The target is the hemin receptor of a Chloroflexota bacterium, or possibly one domain of it.

Target sequence: MTEEQKRLVQASFQQLAPVSDVLAELFYGRLFDLDPDLRQLFTGNIRVQGRKLMEMLAVLVSGLDHPDAVQPQLEALGARHRQYGVTRSGYLTAASALMWTLEVSLGTAFTPQLRQAWAAAYTLLVESMQTPAQAR

Starting binder sequence: PFSPPFQILLRIVRYFLKNGRPWRAVRAIAFYKPHFGFSEEEKRELRSAFSSASDDDEALELLEWLLR

The predicted pose of the binder on its target:
Amino acid sequence: MTEEQKRLVQASFQQLAPVSDVLAELFYGRLFDLDPDLRQLFTGNIRVQGRKLMEMLAVLVSGLDHPDAVQPQLEALGARHRQYGVTRSGYLTAASALMWTLEVSLGTAFTPQLRQAWAAAYTLLVESMQTPAQAR
Amino acid sequence: PFSPPFQILLRIVRYFLKNGRPWRAVRAIAFYKPHFGFSEEEKRELRSAFSSASDDDEALELLEWLLR
């Protein structure tokens, strides 16, 4: 990610973080609209699941400047998701749900540049969650 | 002018109302409320959005409960 992309994601996340519970509701609602079978993987409290998503994004965003400092936390999150049976196609559907959530929430502020920056951040998140602890 | 968090909420609410999803708009408000109160101006804006876009009586009743 470029320095500009990191700052775009960080700034927009700061605007969104105060409404994180609302965003999680948007995200999971869209995720299940796109793939209803994924609902079976998320049988717990939706508010608890939403807080876990926003915590995951917060850890990623806080580590954009220092990724090695947050890598263990992201790996632990990834291991829990693999335990729940989340597949590669599930992560792709989640990418679509996340981009839609950002677009609805930010409106015209969700520019093509910001979309590209968030797509890059999401790719790093998924790669970090799938990387074993011994990865460099 | 409304606060940045309320502006985001209002955009989401209007999106769901425009798309015929008033229960999703009510859910968004319910998830917002524990972290923020609503000013009287904010309450009026939410009521106005629903009154112009929704005829779901149960969603309107829950909205009024949330705004008390």

Every structure and binding outcome described here is a computational prediction, not a measurement.

Variant 1 applies p.Arg11Phe/p.Ile12Tyr/p.Phe31Asn to the starting binder, the current lead. On the binder's first helix, Arg11 hydrogen-bonds to the backbone of target Ser105 and touches Leu106, while Ile12 rests on target Leu26 and Ser105. Phe31, on the second helix, covers target Asp21, Val22, Glu25 and Arg47. The changes are predicted to impair binding severely, and the lead stands. No reliable bound arrangement emerges. Losing a hydrogen bond, enlarging a packed side chain and removing a nonpolar ring could each contribute.

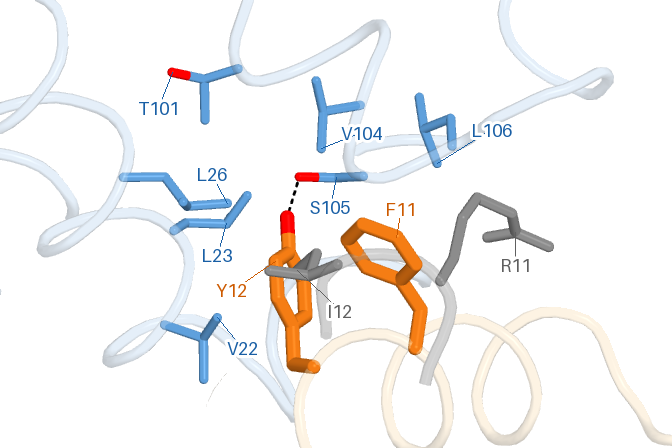
Binder changes p.Ile12Tyr and p.Arg11Phe near target Val22, Leu26, Val104, Ser105 and Leu106, with old side chains gray, new ones orange and target residues blue. In every panel, a dashed line is a polar contact in that particular model; the text counts only contacts that most of the models share.

Variant 2 is p.Arg11Ile/p.Phe16Val/p.Phe31Ser. Arg11 and Phe31 have the contacts just described, and Phe16, on the first helix, packs against target Leu26 and Trp100. The modelled interaction gets much weaker, so the variant is dropped. Its placement on the target is again uncertain. Shrinking both rings probably removes buried nonpolar surface, and isoleucine cannot reproduce the arginine side chain's hydrogen bond.

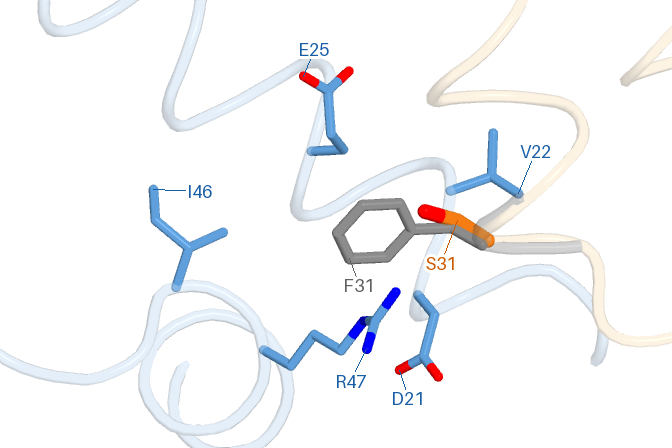
The p.Phe31Ser change, with the variant superimposed on the earlier design's pose, beside target Asp21, Val22, Glu25, Ile46 and Arg47.

Variant 3 makes a single change, p.Phe31Ile, to the ring lying over target Asp21, Val22, Glu25 and Arg47. This is predicted to improve binding, and the variant becomes the current lead. Ile31 keeps Asp21, Val22 and Glu25 as partners but no longer reaches Arg47. A compact aliphatic group may fit between the acidic side chains more comfortably than a ring while still covering the valine.

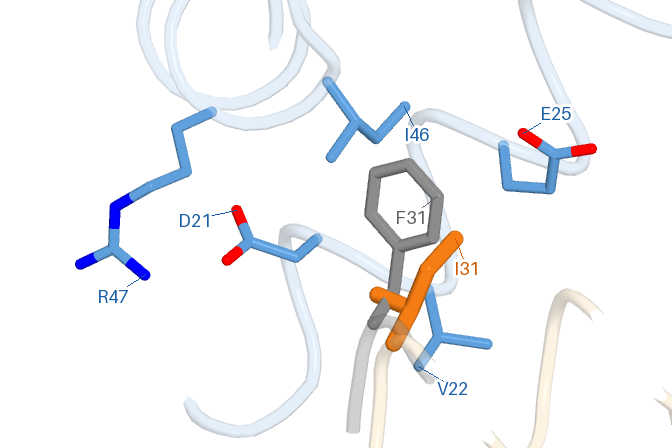
The p.Phe31Ile change among target Asp21, Val22, Glu25, Ile46 and Arg47.

Variant 4, p.Ala28Tyr/p.Tyr32Phe/p.Phe36His, alters the second helix. Ala28 only grazes target Val22, Tyr32 sits on target Val19 and Val22, and Phe36 meets target Pro18 and Val19. The combination is predicted to be harmful and is not kept. Tyr28 reaches target Val22, Glu25 and Leu26, Phe32 retains both valines, and His36 has no lasting partner. Binder Pro5 picks up target Pro18, while binder His35 loses its hydrogen bond to target Asp21. The bulk of Tyr28 may push the helix out of place, though the changes cannot be separated.

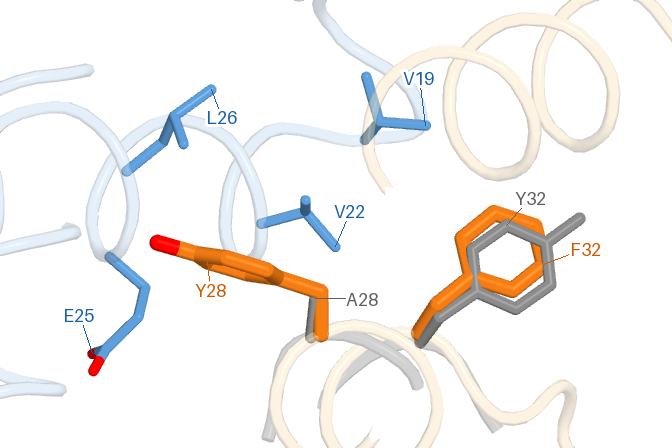
The p.Tyr32Phe and p.Ala28Tyr changes beside target Val19, Val22, Glu25 and Leu26.

Variant 5 is p.Ile8Met. Ile8 lies on the first helix, against target Val19 and Ser105. The change is predicted to destabilize the complex greatly, leaving the lead as it is. Met8 keeps both partners and extends to target Gln15 and Leu16, so the contacts alone do not explain the result. Possibly the site favors isoleucine's short, branched shape over a flexible chain that must be immobilized on binding.

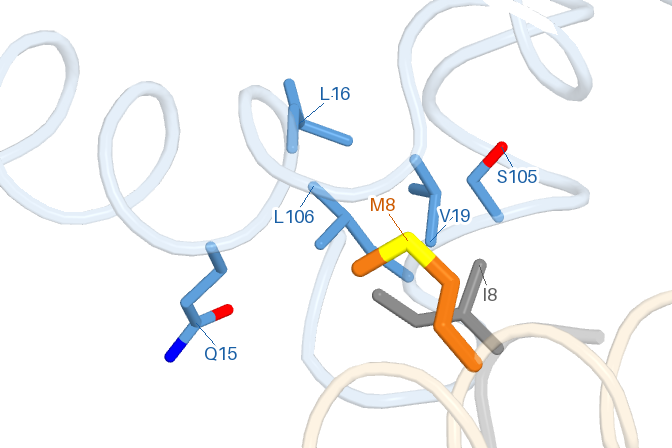
The p.Ile8Met change with target Gln15, Leu16, Val19, Ser105 and Leu106.

Variant 6 combines p.Phe16Ser/p.Arg27Lys/p.Tyr32Met. Phe16 contacts target Leu26 and Trp100, Arg27 on the second helix forms a salt bridge with target Glu25, and Tyr32 covers target Val19 and Val22. The modelled interaction gets weaker, and the variant is set aside. Lys27 preserves the salt bridge and Met32 the valine contacts, but Ser16 makes no consistent contact. Binder Phe36 also leaves target Pro18 and Val19, as binder Pro5 meets Pro18. Lost nonpolar packing is a plausible cause.

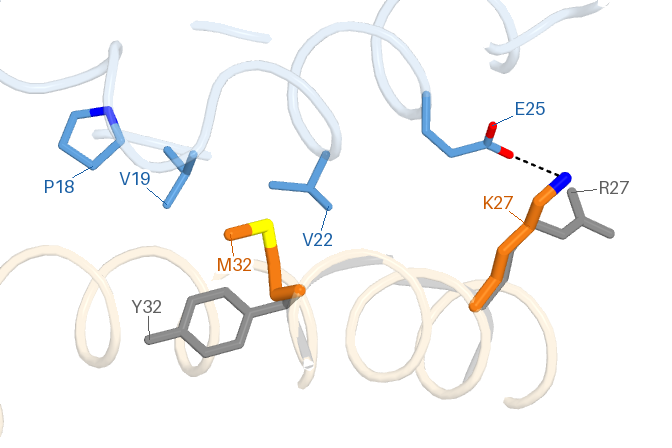
The p.Tyr32Met and p.Arg27Lys changes near target Pro18, Val19, Val22 and Glu25.

Variant 7 is p.Arg11Ile/p.Ile12Gln/p.Arg27Tyr. In the current lead, Arg11 bonds to the backbone of target Ser105 and touches Leu106, Ile12 leans on target Leu26, and Arg27 pairs with target Glu25. These changes are predicted to be very harmful, and none is retained. The binder has no dependable position on the target, perhaps because both arginine interactions disappear just as a polar amide is placed opposite a leucine.

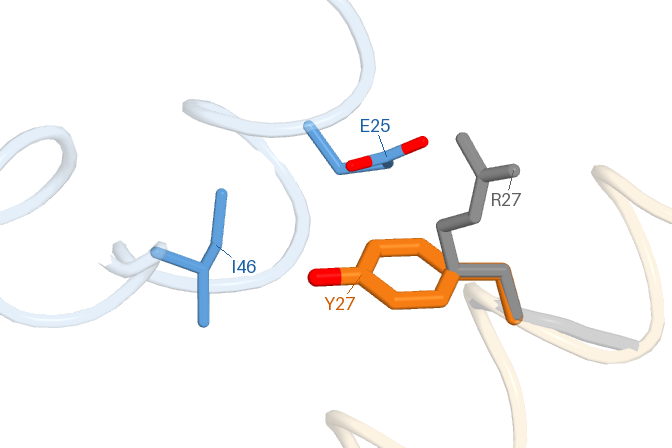
The p.Arg27Tyr change, with the variant superimposed on the earlier design's pose, beside target Glu25 and Ile46.

Variant 8, p.Arg24Tyr/p.His35Ala/p.Phe36Val, changes both ends of the second helix's contact surface. Arg24 forms a salt bridge with target Asp33, His35 hydrogen-bonds to target Asp21, and Phe36 rests on target Pro18 and Val19. Binding is predicted to be strongly impaired, so the lead is unchanged. None of the new side chains holds on to the target, although binder Pro5 gains target Pro18. Releasing both ends at once probably leaves the helix poorly anchored.

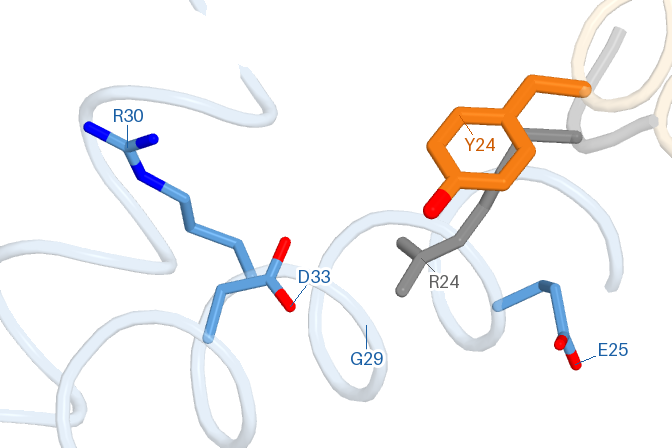
The p.Arg24Tyr change near target Glu25, Gly29, Arg30 and Asp33.

Variant 9 carries p.Ile12Val/p.Phe16Glu/p.Arg24Leu. Ile12 and Phe16 share target Leu26, Phe16 also reaches target Trp100, and Arg24 pairs with target Asp33. The set is predicted to destabilize the complex substantially and is discarded. Val12 touches target Val22 and Leu26, but Glu16 merely brushes Leu26, and Leu24 hardly reaches target Glu25. A carboxylate is costly to strip of water beside a nonpolar patch, which may compound the loss of the salt bridge.

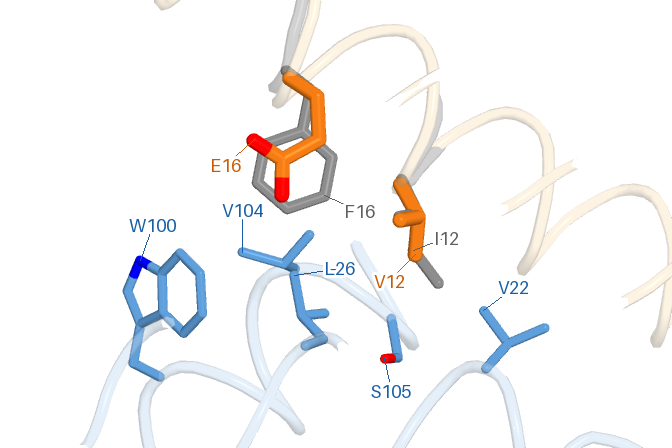
The p.Ile12Val and p.Phe16Glu changes with target Val22, Leu26, Trp100, Val104 and Ser105.

Variant 10 is p.Ile31His, replacing the side chain that packs against target Asp21, Val22 and Glu25. The change is predicted to impair binding, and Ile31 stays. His31 keeps these partners and adds target Ile46, and binder Pro5 meets target Pro18. However, binder His35 loses its bond to target Asp21, and binder Phe36 comes off target Pro18 and Val19. The polar ring seems to disturb the seating of the helix, consistent with a preference for a compact nonpolar group here.

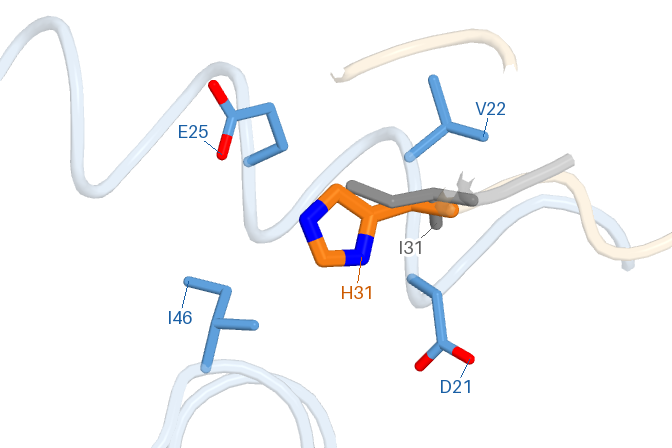
The p.Ile31His change among target Asp21, Val22, Glu25 and Ile46.

Variant 11 is p.Tyr15Asn. Tyr15, on the first helix, hydrogen-bonds to target Trp100 and packs against both it and Val104. The modelled interaction weakens, and the change is not adopted. Asn15 touches only Val104, and binder Arg24 now lies near the like charge of target Arg39. The short amide's failure to reach the tryptophan is the likely cost, though this variant cannot distinguish lost packing from the lost hydrogen bond.

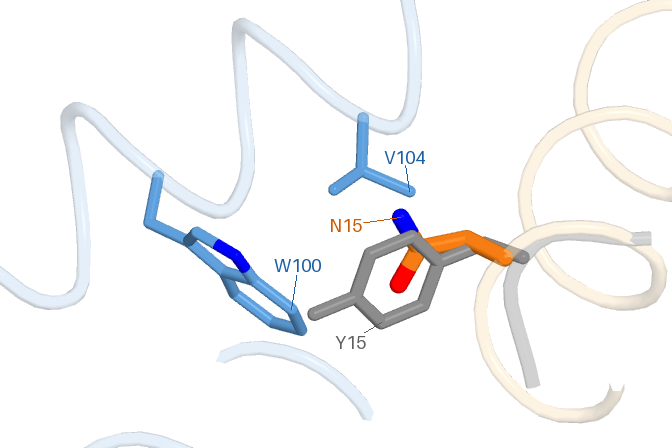
The p.Tyr15Asn change beside target Trp100 and Val104.

Variant 12 brings together p.Ile8Leu/p.Arg27His/p.Tyr32Phe. Ile8 contacts target Val19 and Ser105, Arg27 bridges to target Glu25, and Tyr32 lies over target Val19 and Val22. The predicted effect on binding is very harmful, so the lead holds. No trustworthy complex is obtained. Histidine is shorter than arginine and mostly uncharged, making it a poor partner for glutamate. Leucine also moves the branch point at position 8, which variant 5 suggests is sensitive to shape.

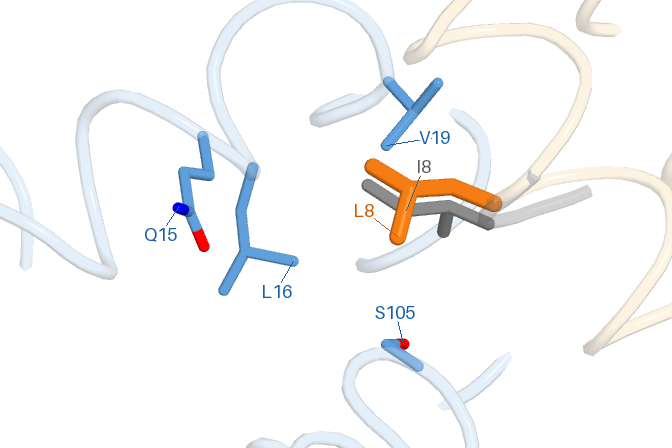
The p.Ile8Leu change near target Gln15, Leu16, Val19 and Ser105.

Variant 13 is p.Tyr15Phe/p.Ala28Val/p.Phe36Ile. Tyr15 bonds to target Trp100 and packs against it and Val104, Ala28 skims target Val22, and Phe36 covers target Pro18 and Val19. Together the changes are predicted to stabilize the complex, and all three pass into the current lead. Phe15 keeps the packing without the hydrogen bond, and Val28 makes full contact with Val22. Ile36 has no regular partner, binder Pro5 meets target Pro18, and binder His35 loses its bond to target Asp21. Modest extra bulk at position 28 may fill a gap, but no single change can be credited. Comparison with variant 11 suggests that the ring at position 15 matters more than its hydroxyl.

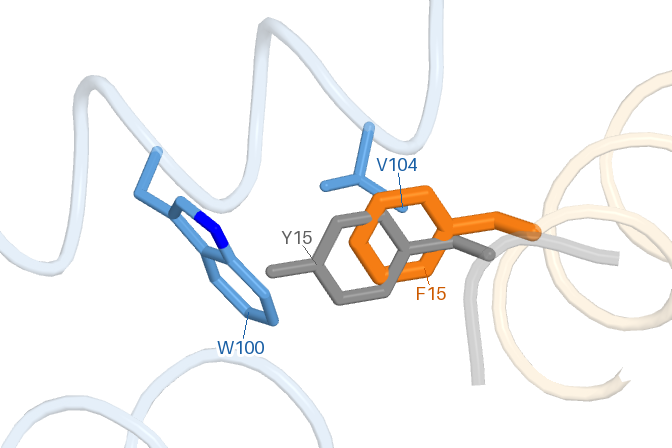
The p.Tyr15Phe change against target Trp100 and Val104.

Variant 14 is p.Phe16Gln/p.Arg21Lys/p.Ile36Asn. In this lead Phe16 rests on target Leu26, while the loop residue Arg21 and the helical Ile36 have no sustained target contacts. The variant is predicted to impair binding and is left behind. Gln16 only grazes Leu26, and Lys21 and Asn36 remain unengaged. Binder Arg24 switches its salt bridge from target Glu25 to Asp33. Poorer coverage of the leucine is the most direct explanation, although it is not isolated.

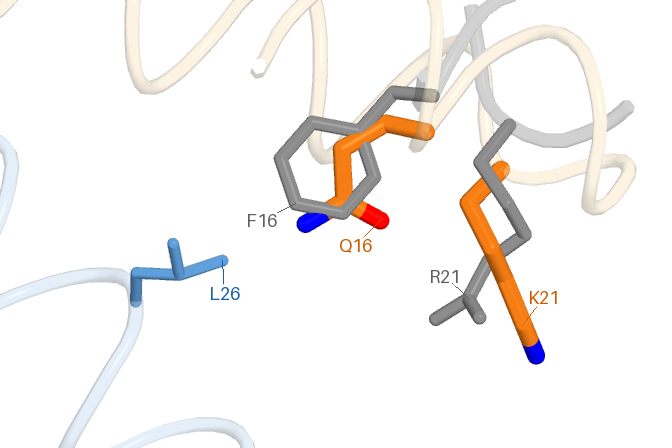
The p.Phe16Gln and p.Arg21Lys changes, with target Leu26.

Variant 15 is p.Phe15Asn/p.Phe16Gln/p.Ile36Asn. Phe15 packs against target Trp100 and Val104, Phe16 against target Leu26, and Ile36 is free of steady contacts. The modelled interaction gets weaker, and the current lead remains. Asn15 retains only Val104, Gln16 still touches Leu26, and Asn36 finds no partner. Binder Leu9 gains target Val22, while binder Arg24 trades its bridge with target Glu25 for packing and a backbone hydrogen bond at Gly29. These additions apparently cannot make up for replacing nonpolar rings with amides.

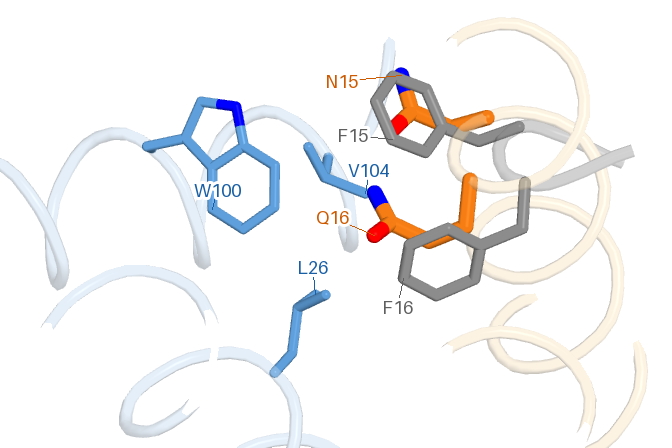
The p.Phe15Asn and p.Phe16Gln changes beside target Leu26, Trp100 and Val104.

Variant 16, p.Tyr32Phe/p.Pro34Glu/p.His35Lys, falls on the second helix. Tyr32 covers target Val19 and Val22, whereas Pro34 and His35 make no persistent contact in this lead. The changes are predicted to be helpful, and the variant becomes the current lead. Phe32 keeps both valines, Glu34 forms a salt bridge with target Arg47, and Lys35 forms one with target Asp21, while binder Arg24 loses its bridge to target Glu25. Matching these charges probably helps, and removing a proline may steady the helix, but the individual contributions are unresolved.

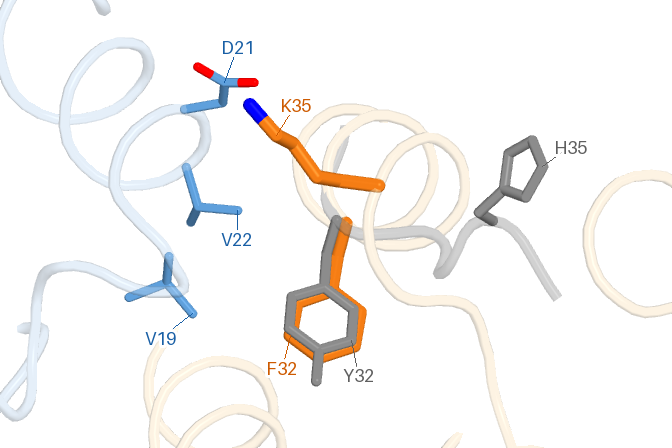
The p.Tyr32Phe and p.His35Lys changes near target Val19, Asp21 and Val22.

Variant 16 is the best design overall, carrying the changes from variants 3, 13 and 16. Its interface is confidently modelled, and it is predicted to bind far better than the starting design.

Final binder sequence: PFSPPFQILLRIVRFFLKNGRPWRAVRVIAIFKEKIGFSEEEKRELRSAFSSASDDDEALELLEWLLR

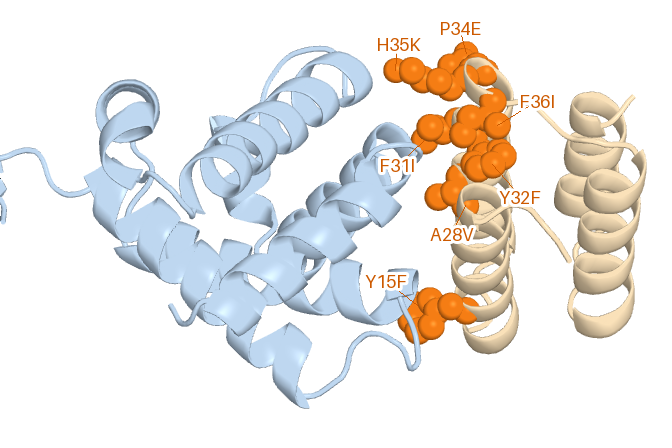
The whole final complex, with the target pale blue, the binder pale orange and side chains that differ from the start as orange spheres.

For this target, the predictions favor a well-fitted nonpolar center bordered by complementary charges. On the binder's first helix, they favor isoleucine at position 8 against target Val19 and Ser105, isoleucine at 12 against target Leu26, and aromatic rings at 15 and 16 over target Trp100, Val104 and Leu26. On the second helix, branched aliphatic residues at 28 and 31 and a ring at 32 cover target Val22, with the ring also reaching Val19. Around this center, the favored design has Arg11 bonded to the backbone of target Ser105, positive side chains at 27 and 35 facing target Glu25 and Asp21, and a negative one at 34 facing target Arg47. Support is most direct for positions 8, 15 and 31, which were each changed alone.

The predictions argue against methionine at position 8 and against small or polar replacements at 15, 16 and 31. More tentatively, they disfavor a bulky ring at 28 and the loss of arginine at 11 or of positive charge at 24 or 27. Reaching more target residues is not enough in itself: Met8 and His31 both do so, and both weaken the modelled interaction.